Antibody recognition of Staphylococcus aureus SAV0488

The site on the UPF0213 protein SAV0488 from Staphylococcus aureus posed a problem of mixed chemistry. Methionine, leucine and aromatic side chains lay among glutamates, arginines and lysine, so an antibody had to cover nonpolar surface while accommodating charged groups that are costly to strip of water.

Target sequence: MDSHFVYIVKCSDGSLYTGYAKDVNARVEKHNRGQGAKYTKVRRPVHLVYQEMYETKSEALKREYEIKTYTRQKKLRLIKER

Starting antibody Fv: VH: QVQLQESGPGLVKPSETLSLTCTVSGFSIDFLDRHWVRQAPGKGLEWLGVIRPSGSTVYNTPFTSRLTISVDTSKNQFSLKLSSVTAADTAVYYCARGQNFYLLHWGQGTLVTVSS VL: EIVLTQSPDFQSVTPKEKVTITCRASQSVGSFLHWYQQKPDQSPKLLIKHVSQSVSGIPSRFSGSGSGTDFTLTINSLEAEDAATYYCQQSYNFRWTFGQGTKLEIK

All structures and outcomes here were computed, and none was measured in an assay. Numbering runs sequentially along each chain, and antibody residues are marked heavy or light. Each variant was made from, and compared with, the best design so far, called the incumbent.

1. Heavy F31L + heavy R52Y was predicted to be probably harmful. Heavy L31 kept target K74 but exchanged Y70 and L78 for R77, while heavy Y52 preserved a hydrogen bond to the target M53 backbone. The antibody shifted, and heavy S56 lost its hydrogen bond to target E59.

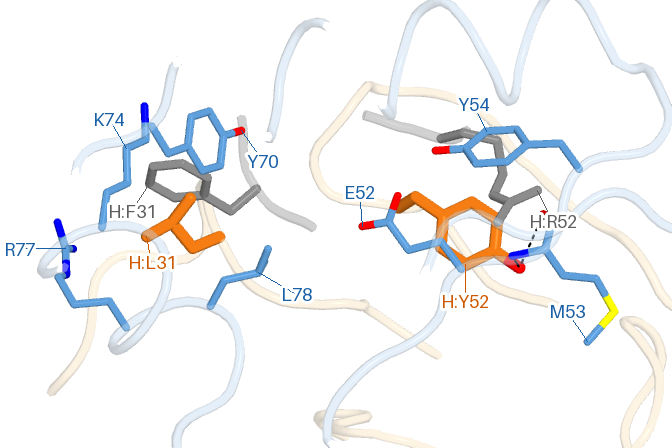
Heavy F31L + heavy R52Y near target M53, Y54, K74 and R77, with old side chains gray, new ones orange and target residues blue. Each close-up shows one of several predicted models, with close polar atoms joined by dashes; some don't hold up in repeat predictions, and the text doesn't count them.

2. Light F94Y was predicted to be harmless, and the starting design stayed. Phenylalanine had touched target M1, S3, M53, Y54 and E55. Tyrosine kept only E55, suggesting that the broader coverage added little.

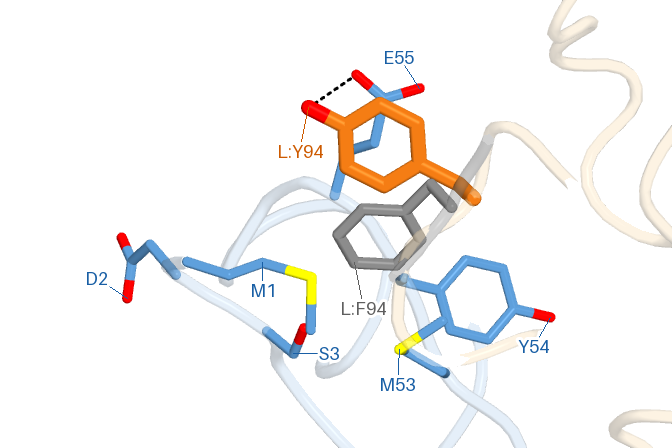
Light F94Y beside target M1, S3, M53, Y54 and E55.

3. Heavy N100D + light F94V was predicted to strengthen binding slightly and became the incumbent. Heavy position 100 traded packing against target Y50 for a salt bridge with R82, and the smaller light V94 still covered target M53, Y54 and E55. The new charge pair may have helped, but the antibody also shifted, and neither mutation was tested alone.

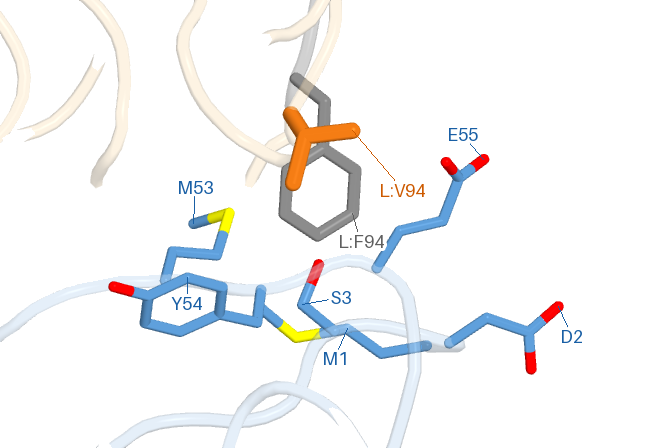
Light F94V with target M1, S3, M53, Y54 and E55.

4. Heavy Q99F was predicted to weaken binding greatly. The glutamine had only grazed target R82, yet the variant could not be placed reliably on the target. So slight a contact did not explain the loss.

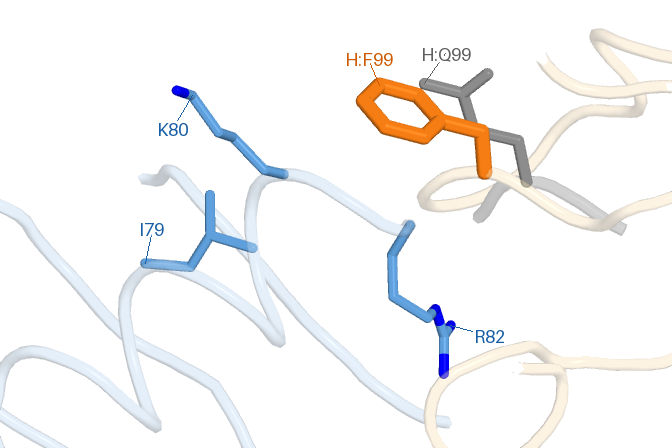
Heavy Q99F near target I79, K80 and R82.

5. For heavy S54I + heavy R97I, the prediction was much weaker binding, and no dependable complex emerged. Heavy S54 had hydrogen-bonded to target Y54, and heavy R97 to the backbone of target E81 and R82. Isoleucine side chains cannot make such bonds, a plausible cause at either position.

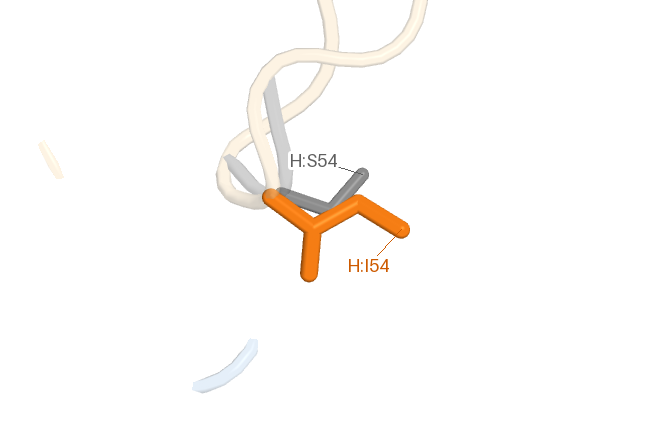
Heavy S54I, with the old binder laid onto the new pose and no target residue near enough to draw.

6. Light N93S was predicted to be very harmful. The asparagine had merely brushed target S3 and M53, but serine left the binding arrangement uncertain. The contacts offered no clear reason.

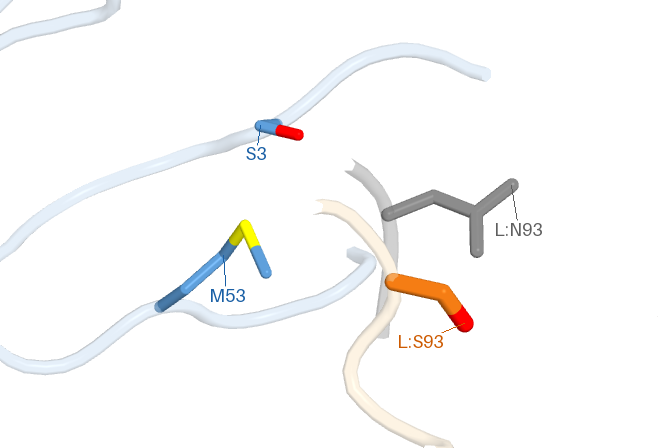
Light N93S beside target S3 and M53.

7. Heavy L32H + heavy S54Y weakened predicted binding. Heavy H32 gained a hydrogen bond to the target E81 backbone, and the new tyrosine bonded to target E52 and Y54. Meanwhile heavy F31 left target L78, and heavy R97 lost its bond to target R82. The added bonds may not have repaid what they displaced.

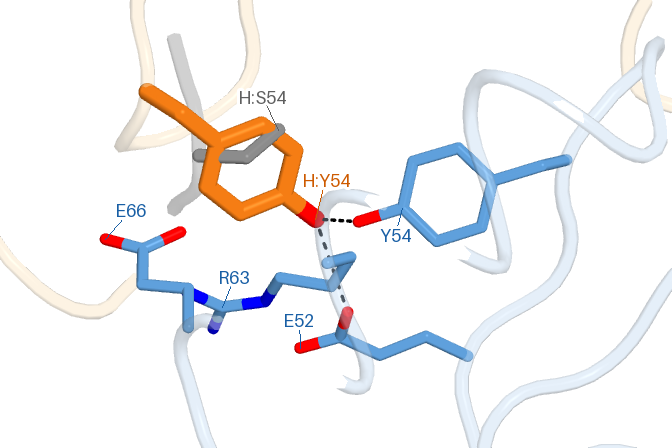
Heavy S54Y among target E52, Y54, R63 and E66.

8. Heavy S28N + heavy F101D was predicted to be severely harmful, with no reliable placement. Heavy S28 had been peripheral, whereas heavy F101 had rested against target F5, Q51 and M53. Putting a carboxylate on that largely nonpolar patch was the likelier cause, though it was not isolated.

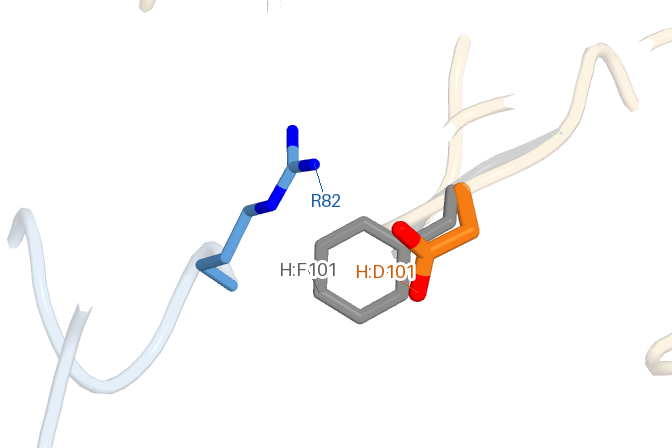
Heavy F101D and target R82, with the old binder laid onto the new pose.

9. Heavy F31L + heavy V58Y was predicted to strengthen binding greatly, and both mutations were carried forward. Heavy V58 had made no steady contact, but tyrosine packed against target Y54 and E55 and hydrogen-bonded to E59 and the E55 backbone. Heavy L31 kept target K74, R77 and L78 and exchanged E81 for Y70. Heavy D30 also gained a salt bridge with target R77, and heavy S56 regained target E59. Tyrosine's ring and hydroxyl seemed well suited to this mixed surface, although the gain belonged to the pair.

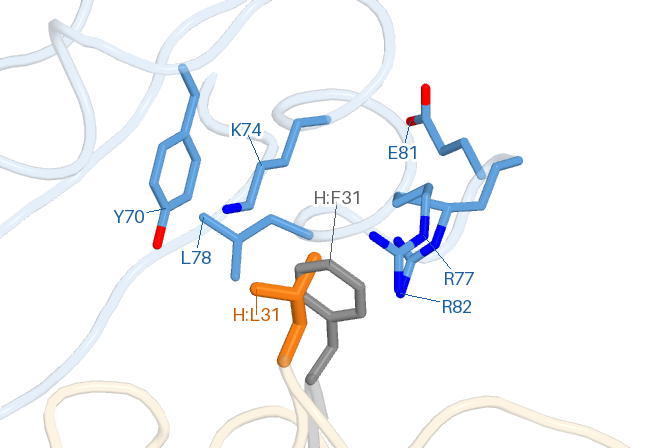
Heavy F31L with target Y70, K74, R77, L78 and E81.

10. Heavy S28D + heavy Y58W was predicted to weaken binding sharply, and the complex became uncertain. Tryptophan is bulkier than tyrosine and lacks its hydroxyl, so it may have spoiled the fit at target E55 and E59. Heavy S28 had only skimmed target R77, but the added charge could also have mattered.

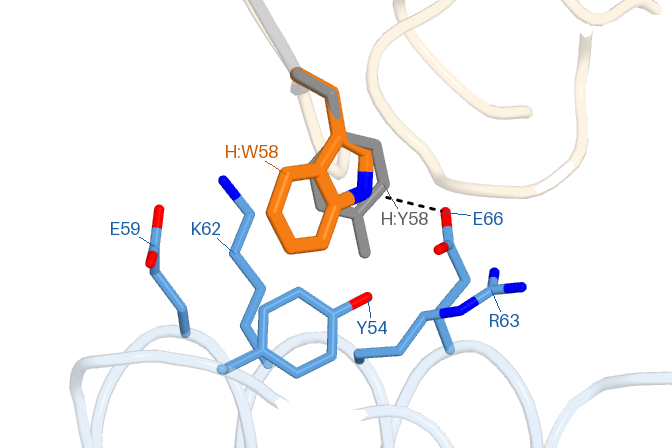
Heavy Y58W near target Y54, E59 and R63, with the old binder laid onto the new pose.

11. Heavy G98Y + heavy F101H was predicted to be harmful. Heavy Y98 reached target R82, but heavy H101 lost the phenylalanine's hold on target F5, Q51 and M53. As in variant 8, this suggested that the patch preferred a nonpolar ring.

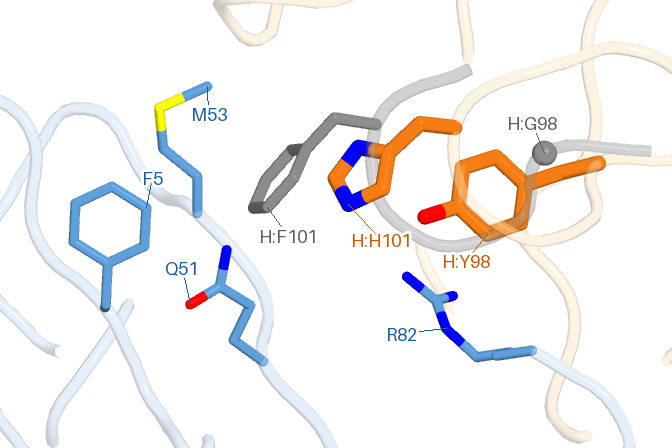
Heavy G98Y + heavy F101H with target F5, Q51, M53 and R82.

12. With light V94P, predicted binding weakened. Proline touched the same target residues as valine, but heavy R52 and S54 lost their packing against target Y54, and heavy S56 its bond to target E59. Proline's constrained backbone may have altered how the antibody sat.

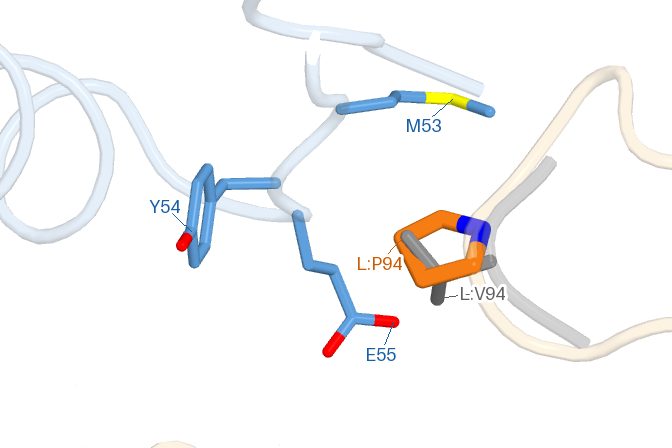
Light V94P against target M53, Y54 and E55.

13. Heavy L31Y + heavy R52W was predicted to weaken binding. Heavy Y31 hydrogen-bonded to target R77, whose salt bridge with heavy D30 disappeared. Heavy W52 lay against target E52, giving up the M53 backbone bond and Y54 packing. The larger rings appeared to displace useful interactions.

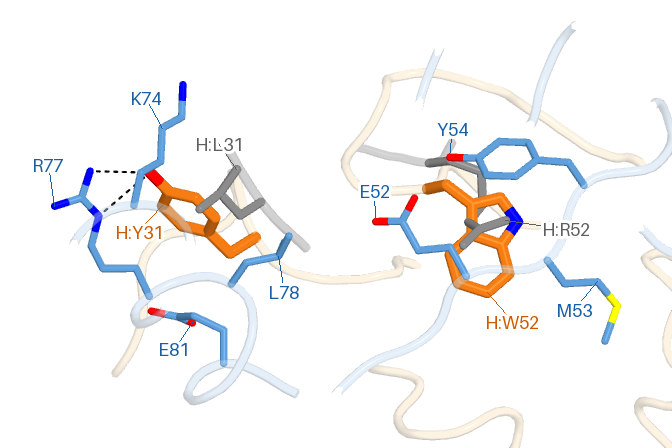
Heavy L31Y + heavy R52W near target E52, M53, Y54 and R77.

14. Heavy R52I + light Y92Q was harmful in the prediction. Isoleucine retained target Y54 but could not donate the hydrogen bond to the M53 backbone, one possible cause. Light position 92 also exchanged packing against target M1 for a backbone hydrogen bond to target S3.

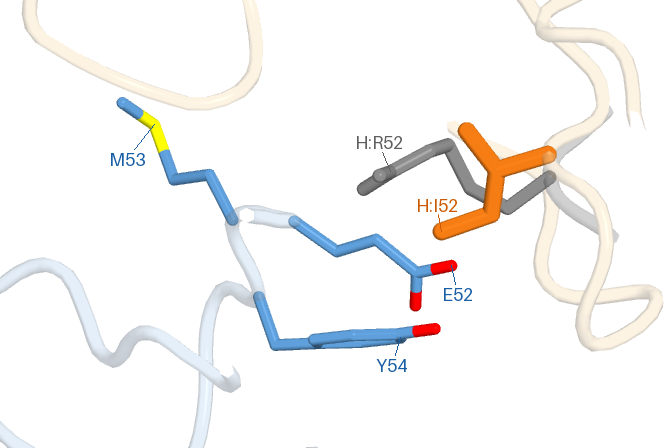
Heavy R52I beside target E52, M53 and Y54.

15. Light S91W + light V94R was predicted to be very harmful and gave no trustworthy arrangement. Both mutations put large side chains where small ones had adjoined target M53, so crowding was a reasonable guess.

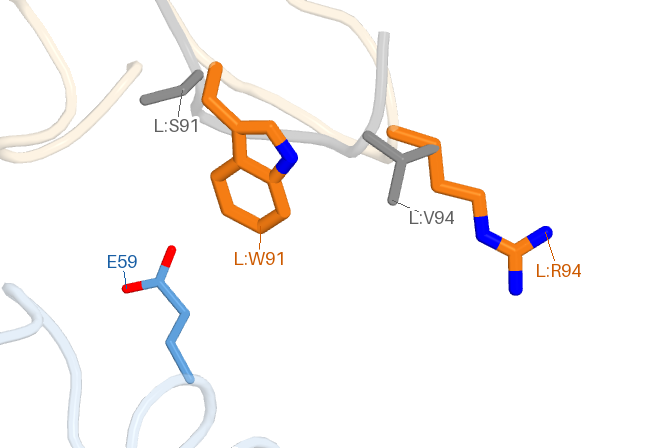
Light S91W + light V94R and target E59, with the old binder laid onto the new pose.

16. Light F32M left predicted binding about the same and was not kept. Its packing against target M1 and M53 vanished, perhaps offset by gains elsewhere, including a salt bridge between heavy R97 and target E81.

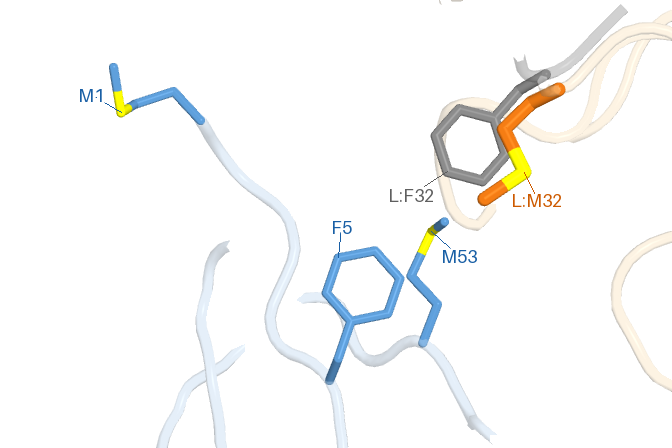
Light F32M near target M1, F5 and M53.

17. Heavy P53W + light V94F was predicted to weaken binding greatly. Light F94 covered the same target residues as valine. Heavy P53 had scarcely met the target, whereas tryptophan pressed against target E52, Y54 and R82. Its bulk may have moved the antibody, since heavy L31 lost target Y70 and K74, and heavy D30 lost its salt bridge.

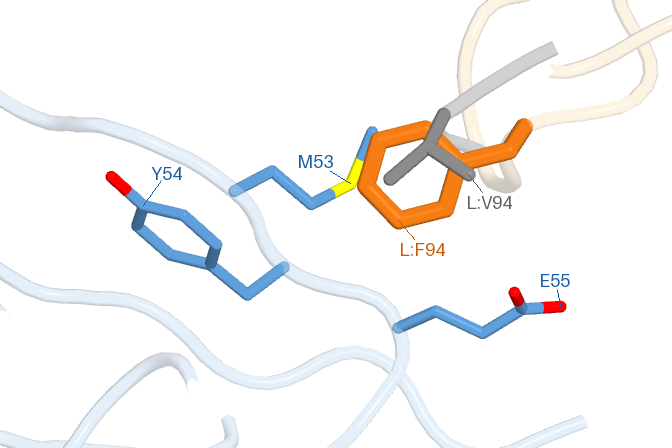
Light V94F against target M53, Y54 and E55.

18. Heavy R52K was predicted to be helpful and became the incumbent. Lysine preserved the target M53 backbone bond and Y54 packing, while heavy S54 gained packing against target R63 and heavy Y58 against target E59. The slimmer cation may have let its neighbours settle closer.

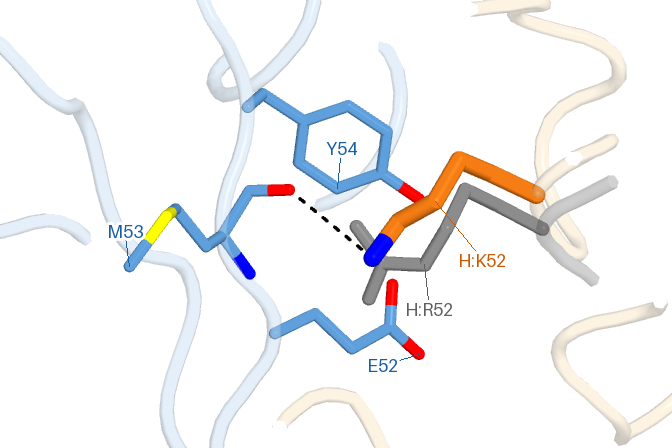
Heavy R52K beside target E52, M53 and Y54.

The best design was variant 18, carrying heavy F31L + heavy R52K + heavy V58Y + heavy N100D + light F94V. It was predicted to bind far more strongly than the starting antibody.

Final sequence: VH: QVQLQESGPGLVKPSETLSLTCTVSGFSIDLLDRHWVRQAPGKGLEWLGVIKPSGSTYYNTPFTSRLTISVDTSKNQFSLKLSSVTAADTAVYYCARGQDFYLLHWGQGTLVTVSS VL: EIVLTQSPDFQSVTPKEKVTITCRASQSVGSFLHWYQQKPDQSPKLLIKHVSQSVSGIPSRFSGSGSGTDFTLTINSLEAEDAATYYCQQSYNVRWTFGQGTKLEIK

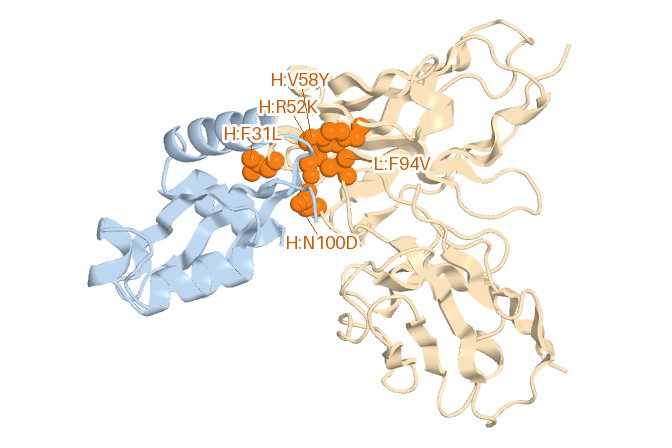
The whole final complex, with the target pale blue, the binder pale orange and side chains that differ from the start as orange spheres.

The predictions favored an interface centred on target M53, Y54, E55 and E59. It was served by lysine at heavy 52 as a donor to the target backbone, small hydroxyl side chains at heavy 54 and 56, and tyrosine at heavy 58 for both packing and hydrogen bonding. Phenylalanine at heavy 101 covered target F5, Q51 and M53, a compact valine sufficed at light 94, and light R95 paired with target E55.

Toward the target's C-terminus, the favored design placed leucine at heavy 31 against target Y70, R77 and L78, and arginine at heavy 97 on the target E81 backbone. Heavy D100 ended beside target E52 and bonded to the M53 backbone, so its earlier salt bridge appeared dispensable.

The predictions disfavored phenylalanine at heavy 99, serine at light 93 and proline at light 94, each tested alone. Paired mutations argued more tentatively against polar replacements at heavy 101, isoleucine in place of hydrogen-bond donors, and tryptophan at heavy 52, 53 or 58 or light 91. New contacts were no guarantee of stronger predicted binding, particularly when established ones were lost.